# Editing a minibinder against cytochrome c

The target is cytochrome c from Pseudomonadota.

Target sequence: MPPVTGPSVVSRDGGMRMPSDYRTRFQYLGAWTVAFADGEAKPGAGPAKEIHTVYASPGVIDAYRKTRRFPEGAILVKEVFHGVGAEMTTGQVSSAGDLVGWFLMVKDSKGRYPGNKLWGDGWGWAWFDADRPLQTTTVDYKAECLGCHVPAKANDWVYVNGYPPLGATAKPAPAQPNAEGAD

Starting binder sequence: MSEEERRERLREEMMELLEEFMENHKTNIPRSTFKALIEFLLDSDESDDEILDLFRRFLEIAKDGASAI

In silico complex, binder last:
């Protein structure tokens, strides 16, 4: 089945909005936690400062497993939550607290939106604040989004080794250039 | 000016911006990520001024600790 990517996510000029009902229609890819920095205050968040959850539009997982490429129109969604700490039967935990917002990526390798600064390097890129799912704050993906994705460039700008549903790989993606931690 | 001299000058300018940023802000983004971005921008076909503008604007985003898919 091809991915379902309705016109309501991408307008004719390349404007983007959050896909409605992604939590019930998309497939879970994986989760990340962001740790507190050494010495940073930990105000009630528990072990994780943030919890990030990632979803892919229908059909993306199957297509990626078959081709090792994201299909045209694939939609990736990352939710960003503050962590909320508690002591539970499993010990100290963090659960999802307030939503901070979403990152959205939409696959386009055909240059459909020339001159639109949200589109390039094979994707559309957009951040949405939690209270504005229809209006991205992103104005220039190179300045606002690309820097954090540079280490994943070899895997089409996505940290694919963090997402087990995309299929087993023999080896992890290459480490960041300064992987020894000397910084 | 040779391409290597241009490249080294730009790298030095961006490293100075990074050092000032690291002195004045906390971030969860590792230094190695900033260095990788510097090298990526140096390999781009953007003008010198655009490279520096992109890096400054990324440092503004980094104050809040952005992450990626």
């Amino acid at each position: 089945m091809p991915p379902v990517t309705g016109p309501s996510v991408v307008s004719r000029d390349g404007g983007m909005r959050m896909p409605s009902d992604y939590r019930t229609r998309f497939q879970y890819l994986g989760a990340w936690t962001v740790a507190f920095a050494d010495g940073e205050a930990k105000p009630g968040a528990g072990p994780a400062k943030e919890i990030h959850t990632v979803y892919a539009s229908p059909g993306v997982i199957d297509a990626y497993r078959k081709t090792r490429r994201f299909p045209e129109g694939a939609i990736l969604v990352k939710e960003v939550f503050h962590g909320v700490g508690a002591e539970m039967t499993t010990g100290q935990v963090s659960s999802a607290g307030d939503l901070v917002g979403w990152f959205l990526m939409v696959k386009d390798s055909k240059g459909r939106y020339p001159g639109n600064k949200l589109w390039g390097d094979g994707w559309g890129w957009a951040w949405f604040d939690a209270d504005r799912p229809l209006q991205t704050t992103t104005v220039d993906y190179k300045a606002e989004c690309l820097g954090c994705h540079v280490p994943a460039k070899a895997n089409d700008w996505v940290y694919v080794n963090g997402y087990p549903p995309l299929g087993a790989t023999a080896k992890p993606a290459p480490a960041q250039p300064n992987a020894e931690g000397a910084d | 000016m040779s391409e290597e001299e241009r490249r080294e000058r730009l790298r030095e300018e961006m490293m100075e911006l990074l050092e000032e940023f690291m002195e004045n802000h906390k971030t969860n983004i590792p230094r190695s990520t900033f260095k990788a971005l510097i090298e990526f921008l140096l390999d781009s076909d953007e003008s010198d001024d655009e490279i520096l503008d992109l890096f400054r604007r990324f440092l503004e985003i980094a104050k809040d600790g952005a992450s990626a898919i």

Every structure and every effect on binding described here is a computer prediction, not a measurement.

## Helix 3 and the binder's tail

What happens when the binder's isoleucine 61 is changed to histidine? In the starting sequence, Ile61 sits in helix 3 and packs against the target's Glu144.

Prediction: This design binds more tightly and becomes the parent, the best design so far and the basis for further edits. His61 also packs against Glu144, so the contacts alone do not explain the gain. A polar ring may suit this acidic neighbour better than a hydrocarbon does.

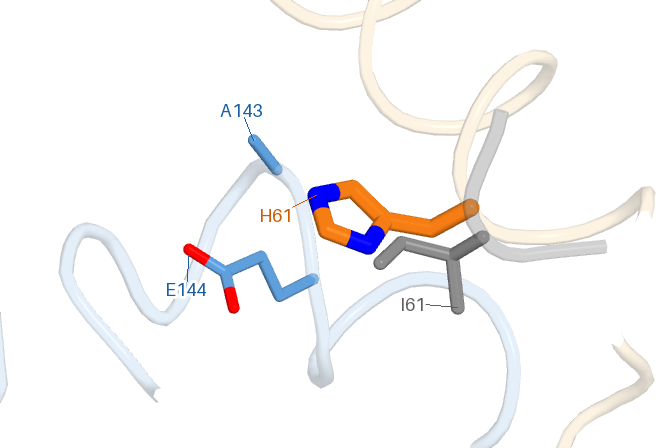
Isoleucine 61 to histidine near Ala143 and Glu144, with the old side chain gray, the new one orange and the target's residues blue. These views use one predicted model apiece and draw its polar contacts as dashes; a bond that most other predictions lack is treated as absent in the text.

What does serine 67 to histidine do in the tail loop? Ser67 only grazes the target's His52, Lys78, Val80, Phe103 and His149.

Prediction: Binding is essentially unchanged, and the parent stays. His67 reaches the target's Trp127, while the binder's Arg57 stops packing against the target's Asp140. The gain and loss may offset each other.

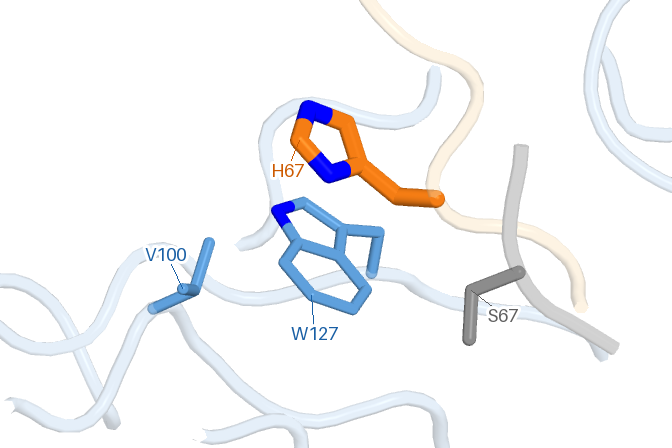
Serine 67 to histidine near Val100 and Trp127, with the old binder overlaid on the new pose.

How does the smaller edit of serine 67 to asparagine compare, starting from the same light contacts?

Prediction: The design binds about as tightly as the parent and is not kept. Asn67 also rests against Trp127, which suggests that reaching this ring adds little.

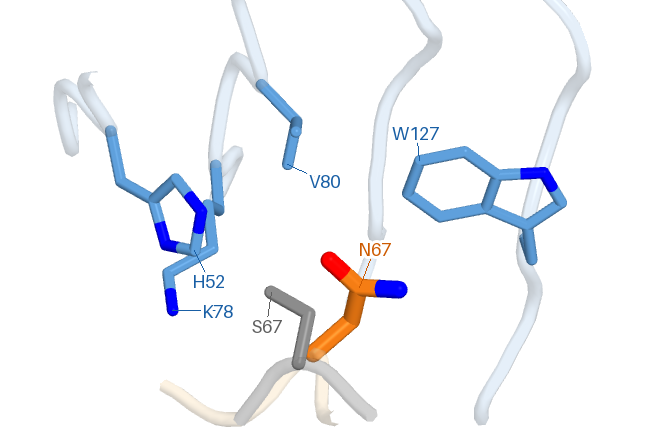
Serine 67 to asparagine, shown with His52, Lys78, Val80 and Trp127.

## Around the target's Asp140 and Lys142

What follows from changing glutamate 46 to tryptophan? Glu46, in the loop before helix 3, forms a salt bridge with the target's Lys142.

Prediction: The design binds much more weakly and is dropped. Trp46 packs against Lys142, but a neutral ring cannot form a salt bridge, and that loss is the likely cost.

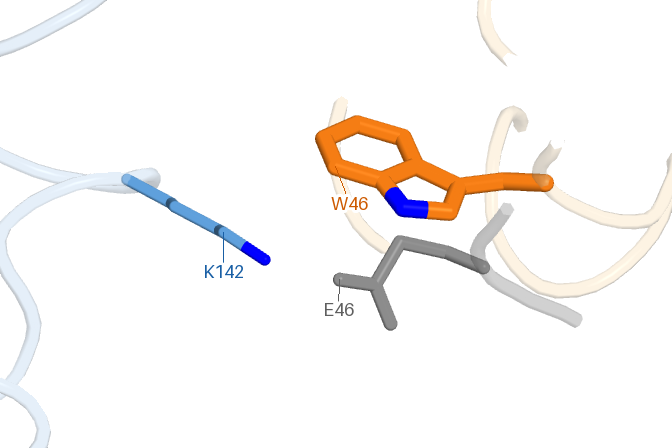
Glutamate 46 to tryptophan beside Lys142.

What about arginine 57 to histidine, in helix 3? Arg57 packs against the target's Asp140 and Ala143 and forms a salt bridge with Asp140.

Prediction: Much weaker binding results, so Arg57 stays. His57 touches only Ala143. Shorter and mostly uncharged, histidine probably cannot stand in as a partner for Asp140.

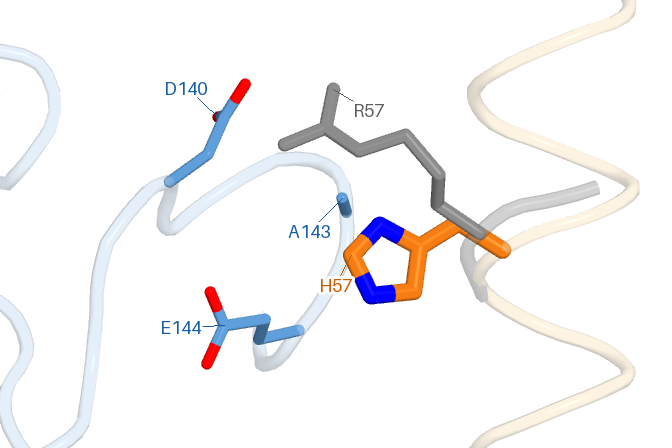
Arginine 57 to histidine, shown with Asp140, Ala143 and Glu144.

## The binder's C-terminus and helix 1

What is the effect of isoleucine 69 to aspartate? The binder's last residue nestles among the target's Leu76, Lys78, Phe103, Met105 and Tyr163. Its backbone hydrogen-bonds to His149, Tyr163 and the backbone of Tyr159.

Prediction: This design binds more weakly and is set aside. The pose shifts, and Asp69, though making backbone hydrogen bonds to Lys78 and His149, lies against the target's like-charged Asp183. The binder's Ala66 loses contact with Cys148, and Ala68 loses its contacts with Lys78 and His149. A charged side chain probably fits poorly in the largely hydrophobic pocket.

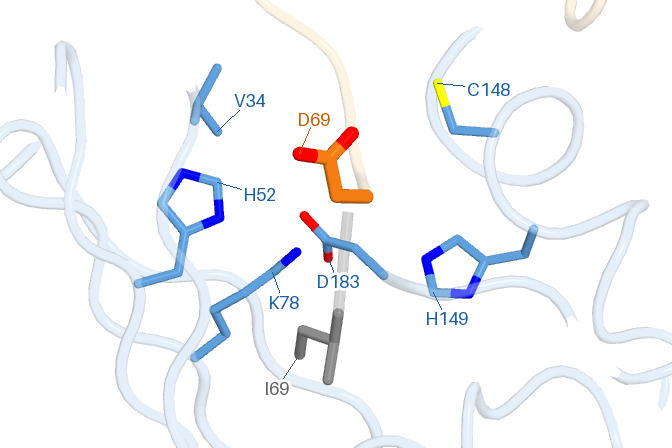
Isoleucine 69 to aspartate with Val34, His52, Lys78, Cys148, His149 and Asp183, the old binder overlaid on the new pose.

How does glutamate 16 to alanine affect binding? Glu16 lies in helix 1 and has no lasting contact with the target.

Prediction: There is no appreciable change, and the parent stays. Ala16 makes no steady contact either, as fits a position outside the interface.

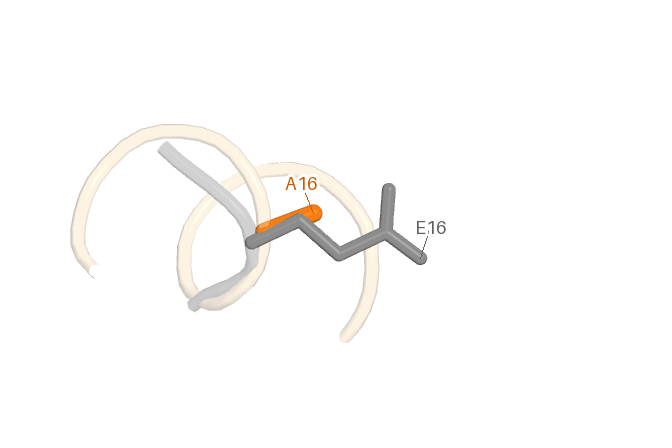
Glutamate 16 to alanine, with no target residue near enough to draw.

## Helix 3 and the end of the chain

What happens with leucine 54 to methionine? Leu54, in helix 3, packs against the target's Lys142 and Ala143.

Prediction: The design binds far more weakly and is discarded. Its position on the target is too uncertain for new contacts to be described. Leucine's branched shape may fit better than flexible methionine, but this is conjecture.

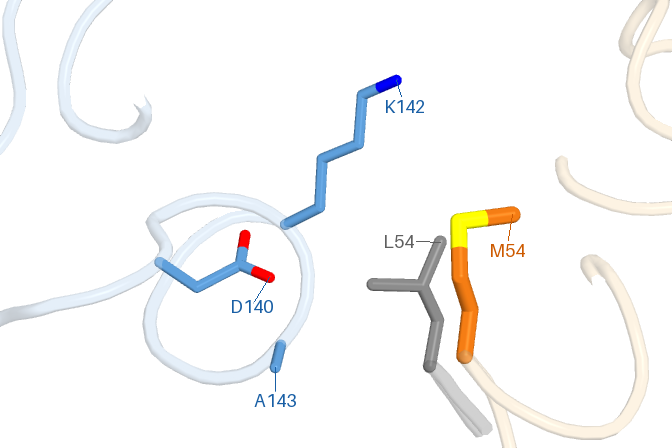
Leucine 54 to methionine, shown with Asp140, Lys142 and Ala143.

What does isoleucine 69 to glutamate do? This puts a longer acid where Ile69 packs among Leu76, Lys78, Phe103, Met105 and Tyr163.

Prediction: Binding is weaker, and Ile69 is retained. The pose shifts again, leaving Glu69 against Phe103 alone. The binder's Ala66 and Ala68 come away from Cys148, and Ala68 loses its hydrogen bond to Lys78. Both acids unsettle the tail, suggesting that a hydrophobic side chain anchors it.

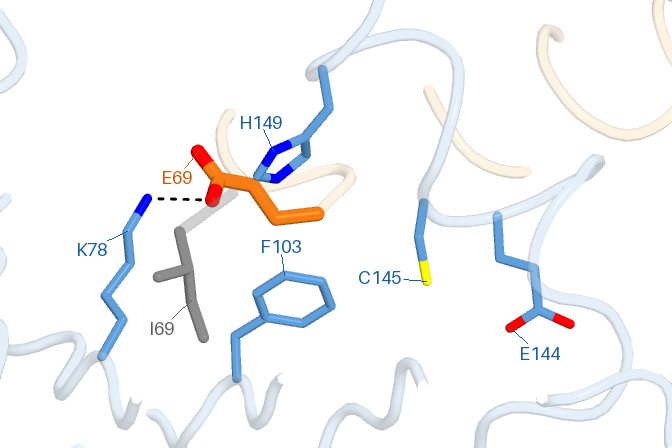
Isoleucine 69 to glutamate with Lys78, Phe103, Glu144, Cys145 and His149, the old binder overlaid on the new pose.

How does arginine 57 to leucine fare? A hydrocarbon replaces the side chain that pairs with Asp140 and rests on Ala143.

Prediction: This design also binds much more weakly and is dropped. Like histidine, Leu57 keeps Ala143 and loses Asp140. The shared loss points to the salt bridge as arginine's main contribution.

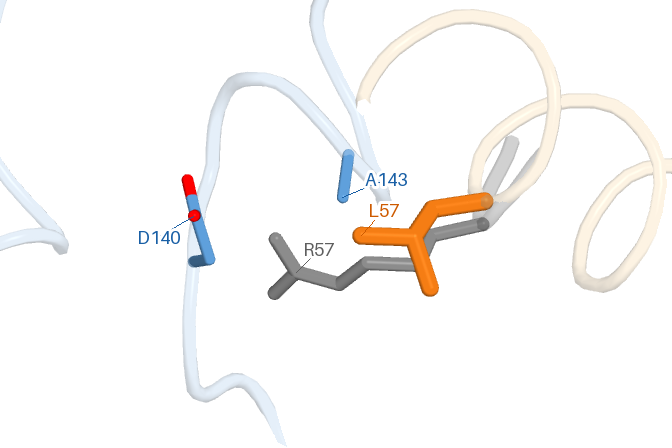
Arginine 57 to leucine beside Asp140 and Ala143.

## Helix 2 and its surroundings

What comes of phenylalanine 40 to histidine? Phe40, in helix 2, lies against the target's Leu146, Val150, Lys153 and Trp157.

Prediction: The design binds more tightly and becomes the parent, now carrying His40 and His61. His40 keeps Val150, Lys153 and Trp157 but leaves Leu146, so added packing does not explain the result. A smaller, more polar ring may suit a patch that mixes hydrophobic and charged groups.

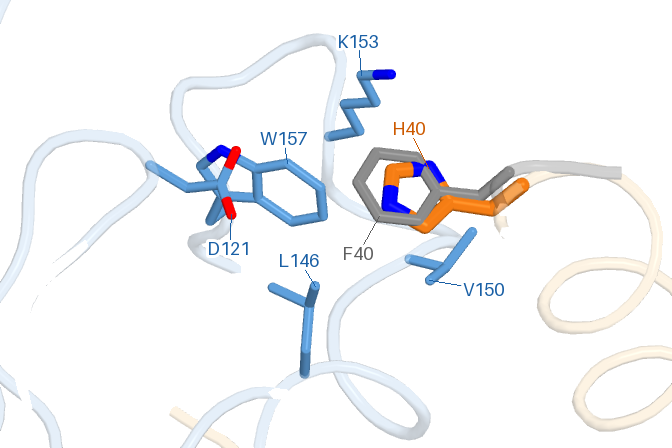
Phenylalanine 40 to histidine, shown with Asp121, Leu146, Val150, Lys153 and Trp157.

Does alanine 62 to serine alter binding? Ala62 is in helix 3 and makes no consistent contact with the target.

Prediction: Binding holds level, and the edit is not carried forward. Ser62 likewise finds no steady target partner for its hydroxyl.

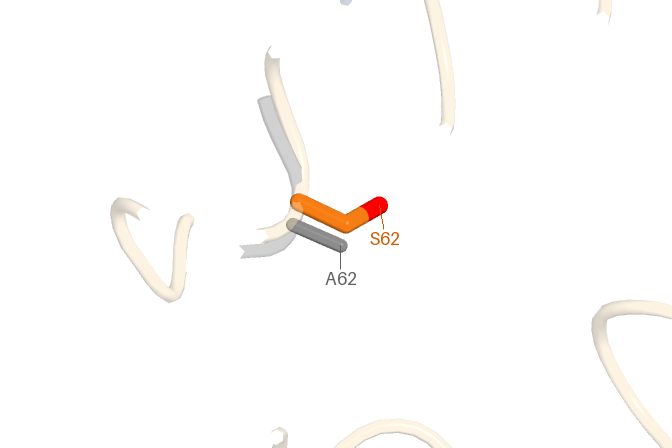
Alanine 62 to serine, with no target residue within drawing range.

And serine 32 to asparagine? Ser32, in helix 2, also has no regular contact with the target.

Prediction: The design binds about as tightly as the parent, which stays. Asn32 forms no lasting contact, so exchanging these polar residues seems to matter little.

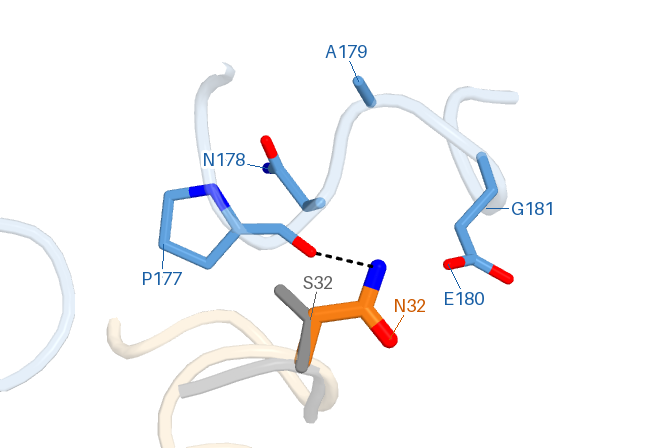
Serine 32 to asparagine near the target's Pro177, Asn178, Ala179, Glu180 and Gly181.

What does glutamate 46 to phenylalanine do in this parent? Glu46 still forms its salt bridge with Lys142.

Prediction: Binding is far weaker, so Glu46 remains. Phe46 packs against Lys142, and the binder's His40 loses contact with Trp157. As with tryptophan, aromatic packing appears to be a poor substitute for the charge pair.

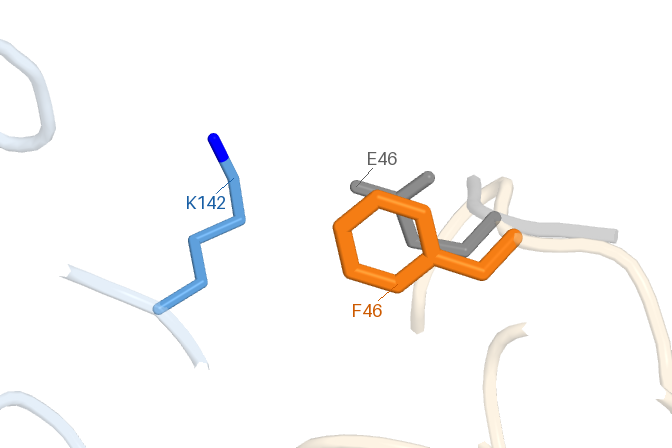
Glutamate 46 to phenylalanine beside Lys142.

What happens when leucine 37 is changed to tyrosine? Leu37, in helix 2, packs against the target's Gly147.

Prediction: This design binds more tightly and is the new parent, with Tyr37 joining His40 and His61. Tyr37 keeps the Gly147 contact and hydrogen-bonds to the backbone of Lys142, while His40 now touches Leu146. Glycine probably leaves room for the ring, whose hydroxyl can make a bond that leucine's side chain cannot.

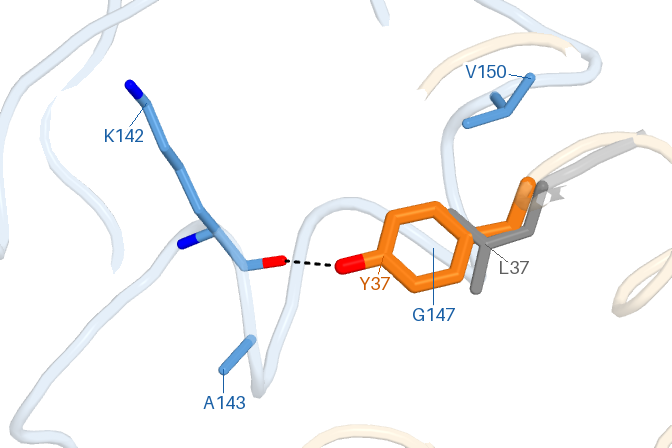
Leucine 37 to tyrosine, shown with Lys142, Ala143, Gly147 and Val150.

## Loops facing the target's strands

How does serine 67 to histidine behave alongside Tyr37 and His40? Here Ser67 brushes the target's His52, Lys78, Val80, Phe103, Trp127 and His149.

Prediction: Binding again stays about the same, and Ser67 is kept. His67 packs against Val80 and Trp127, and the binder's Asn28 gains a hydrogen bond to the backbone of the target's Ala37. However, His61 loses the hydrogen bond it makes to Glu144's backbone in this parent, so the changes may cancel.

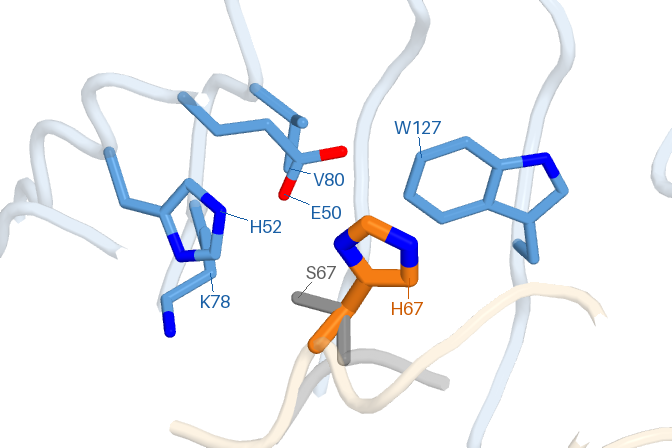
Serine 67 to histidine, shown with Glu50, His52, Lys78, Val80 and Trp127.

What is the effect of asparagine 28 to aspartate? Asn28, in the loop before helix 2, only skims the target's Val34.

Prediction: The design binds much as the parent does and is not adopted. Asp28 forms a salt bridge with the target's Lys49 but also comes close to the target's Glu40. Attraction and repulsion plausibly balance.

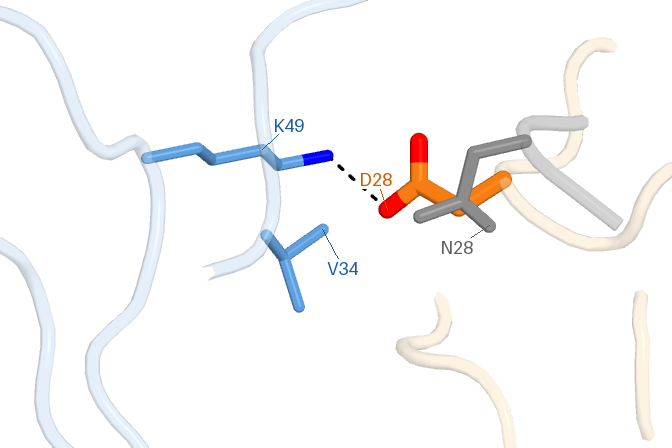
Asparagine 28 to aspartate near Val34 and Lys49.

## The complete interface

The best design combines leucine 37 to tyrosine, phenylalanine 40 to histidine and isoleucine 61 to histidine. It is predicted to bind much more tightly than the starting binder, with a confidently modelled interface.

Final binder sequence: MSEEERRERLREEMMELLEEFMENHKTNIPRSTFKAYIEHLLDSDESDDEILDLFRRFLEHAKDGASAI

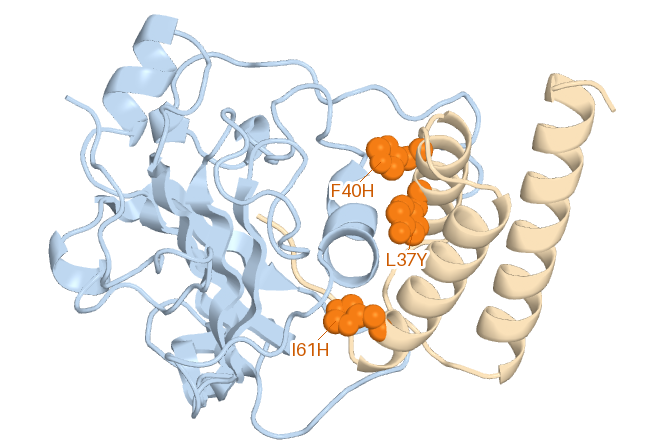
The final complex, with the target pale blue, the binder pale orange and the side chains that differ from the start as orange spheres.

## What this target wants from a binder

The predictions favor a binder that covers the target from Asp140 to Val150 with complementary charges and close packing. The binder's Glu46 pairs with Lys142, and Arg57 with Asp140. Leu54 rests on Lys142 and Ala143, and Phe58, which was never edited, covers Gly147 and Cys148.

Polar rings are favored at positions 37, 40 and 61. In the final model, Tyr37 hydrogen-bonds to the backbone of Lys142 and His61 to that of Glu144, while His40 packs against Leu146, Val150 and Trp157.

The tail appears to need a hydrophobic anchor, with Ile69 among the target's Leu76, Phe103, Met105 and Tyr163. Backbone hydrogen bonds from Ala68 and Ile69 help hold it there.

The predictions argue against aromatics at binder position 46, histidine or leucine at 57, methionine at 54 and acids at 69. The edits tried at 16, 28, 32, 62 and 67 leave predicted binding about the same, even where they add contacts.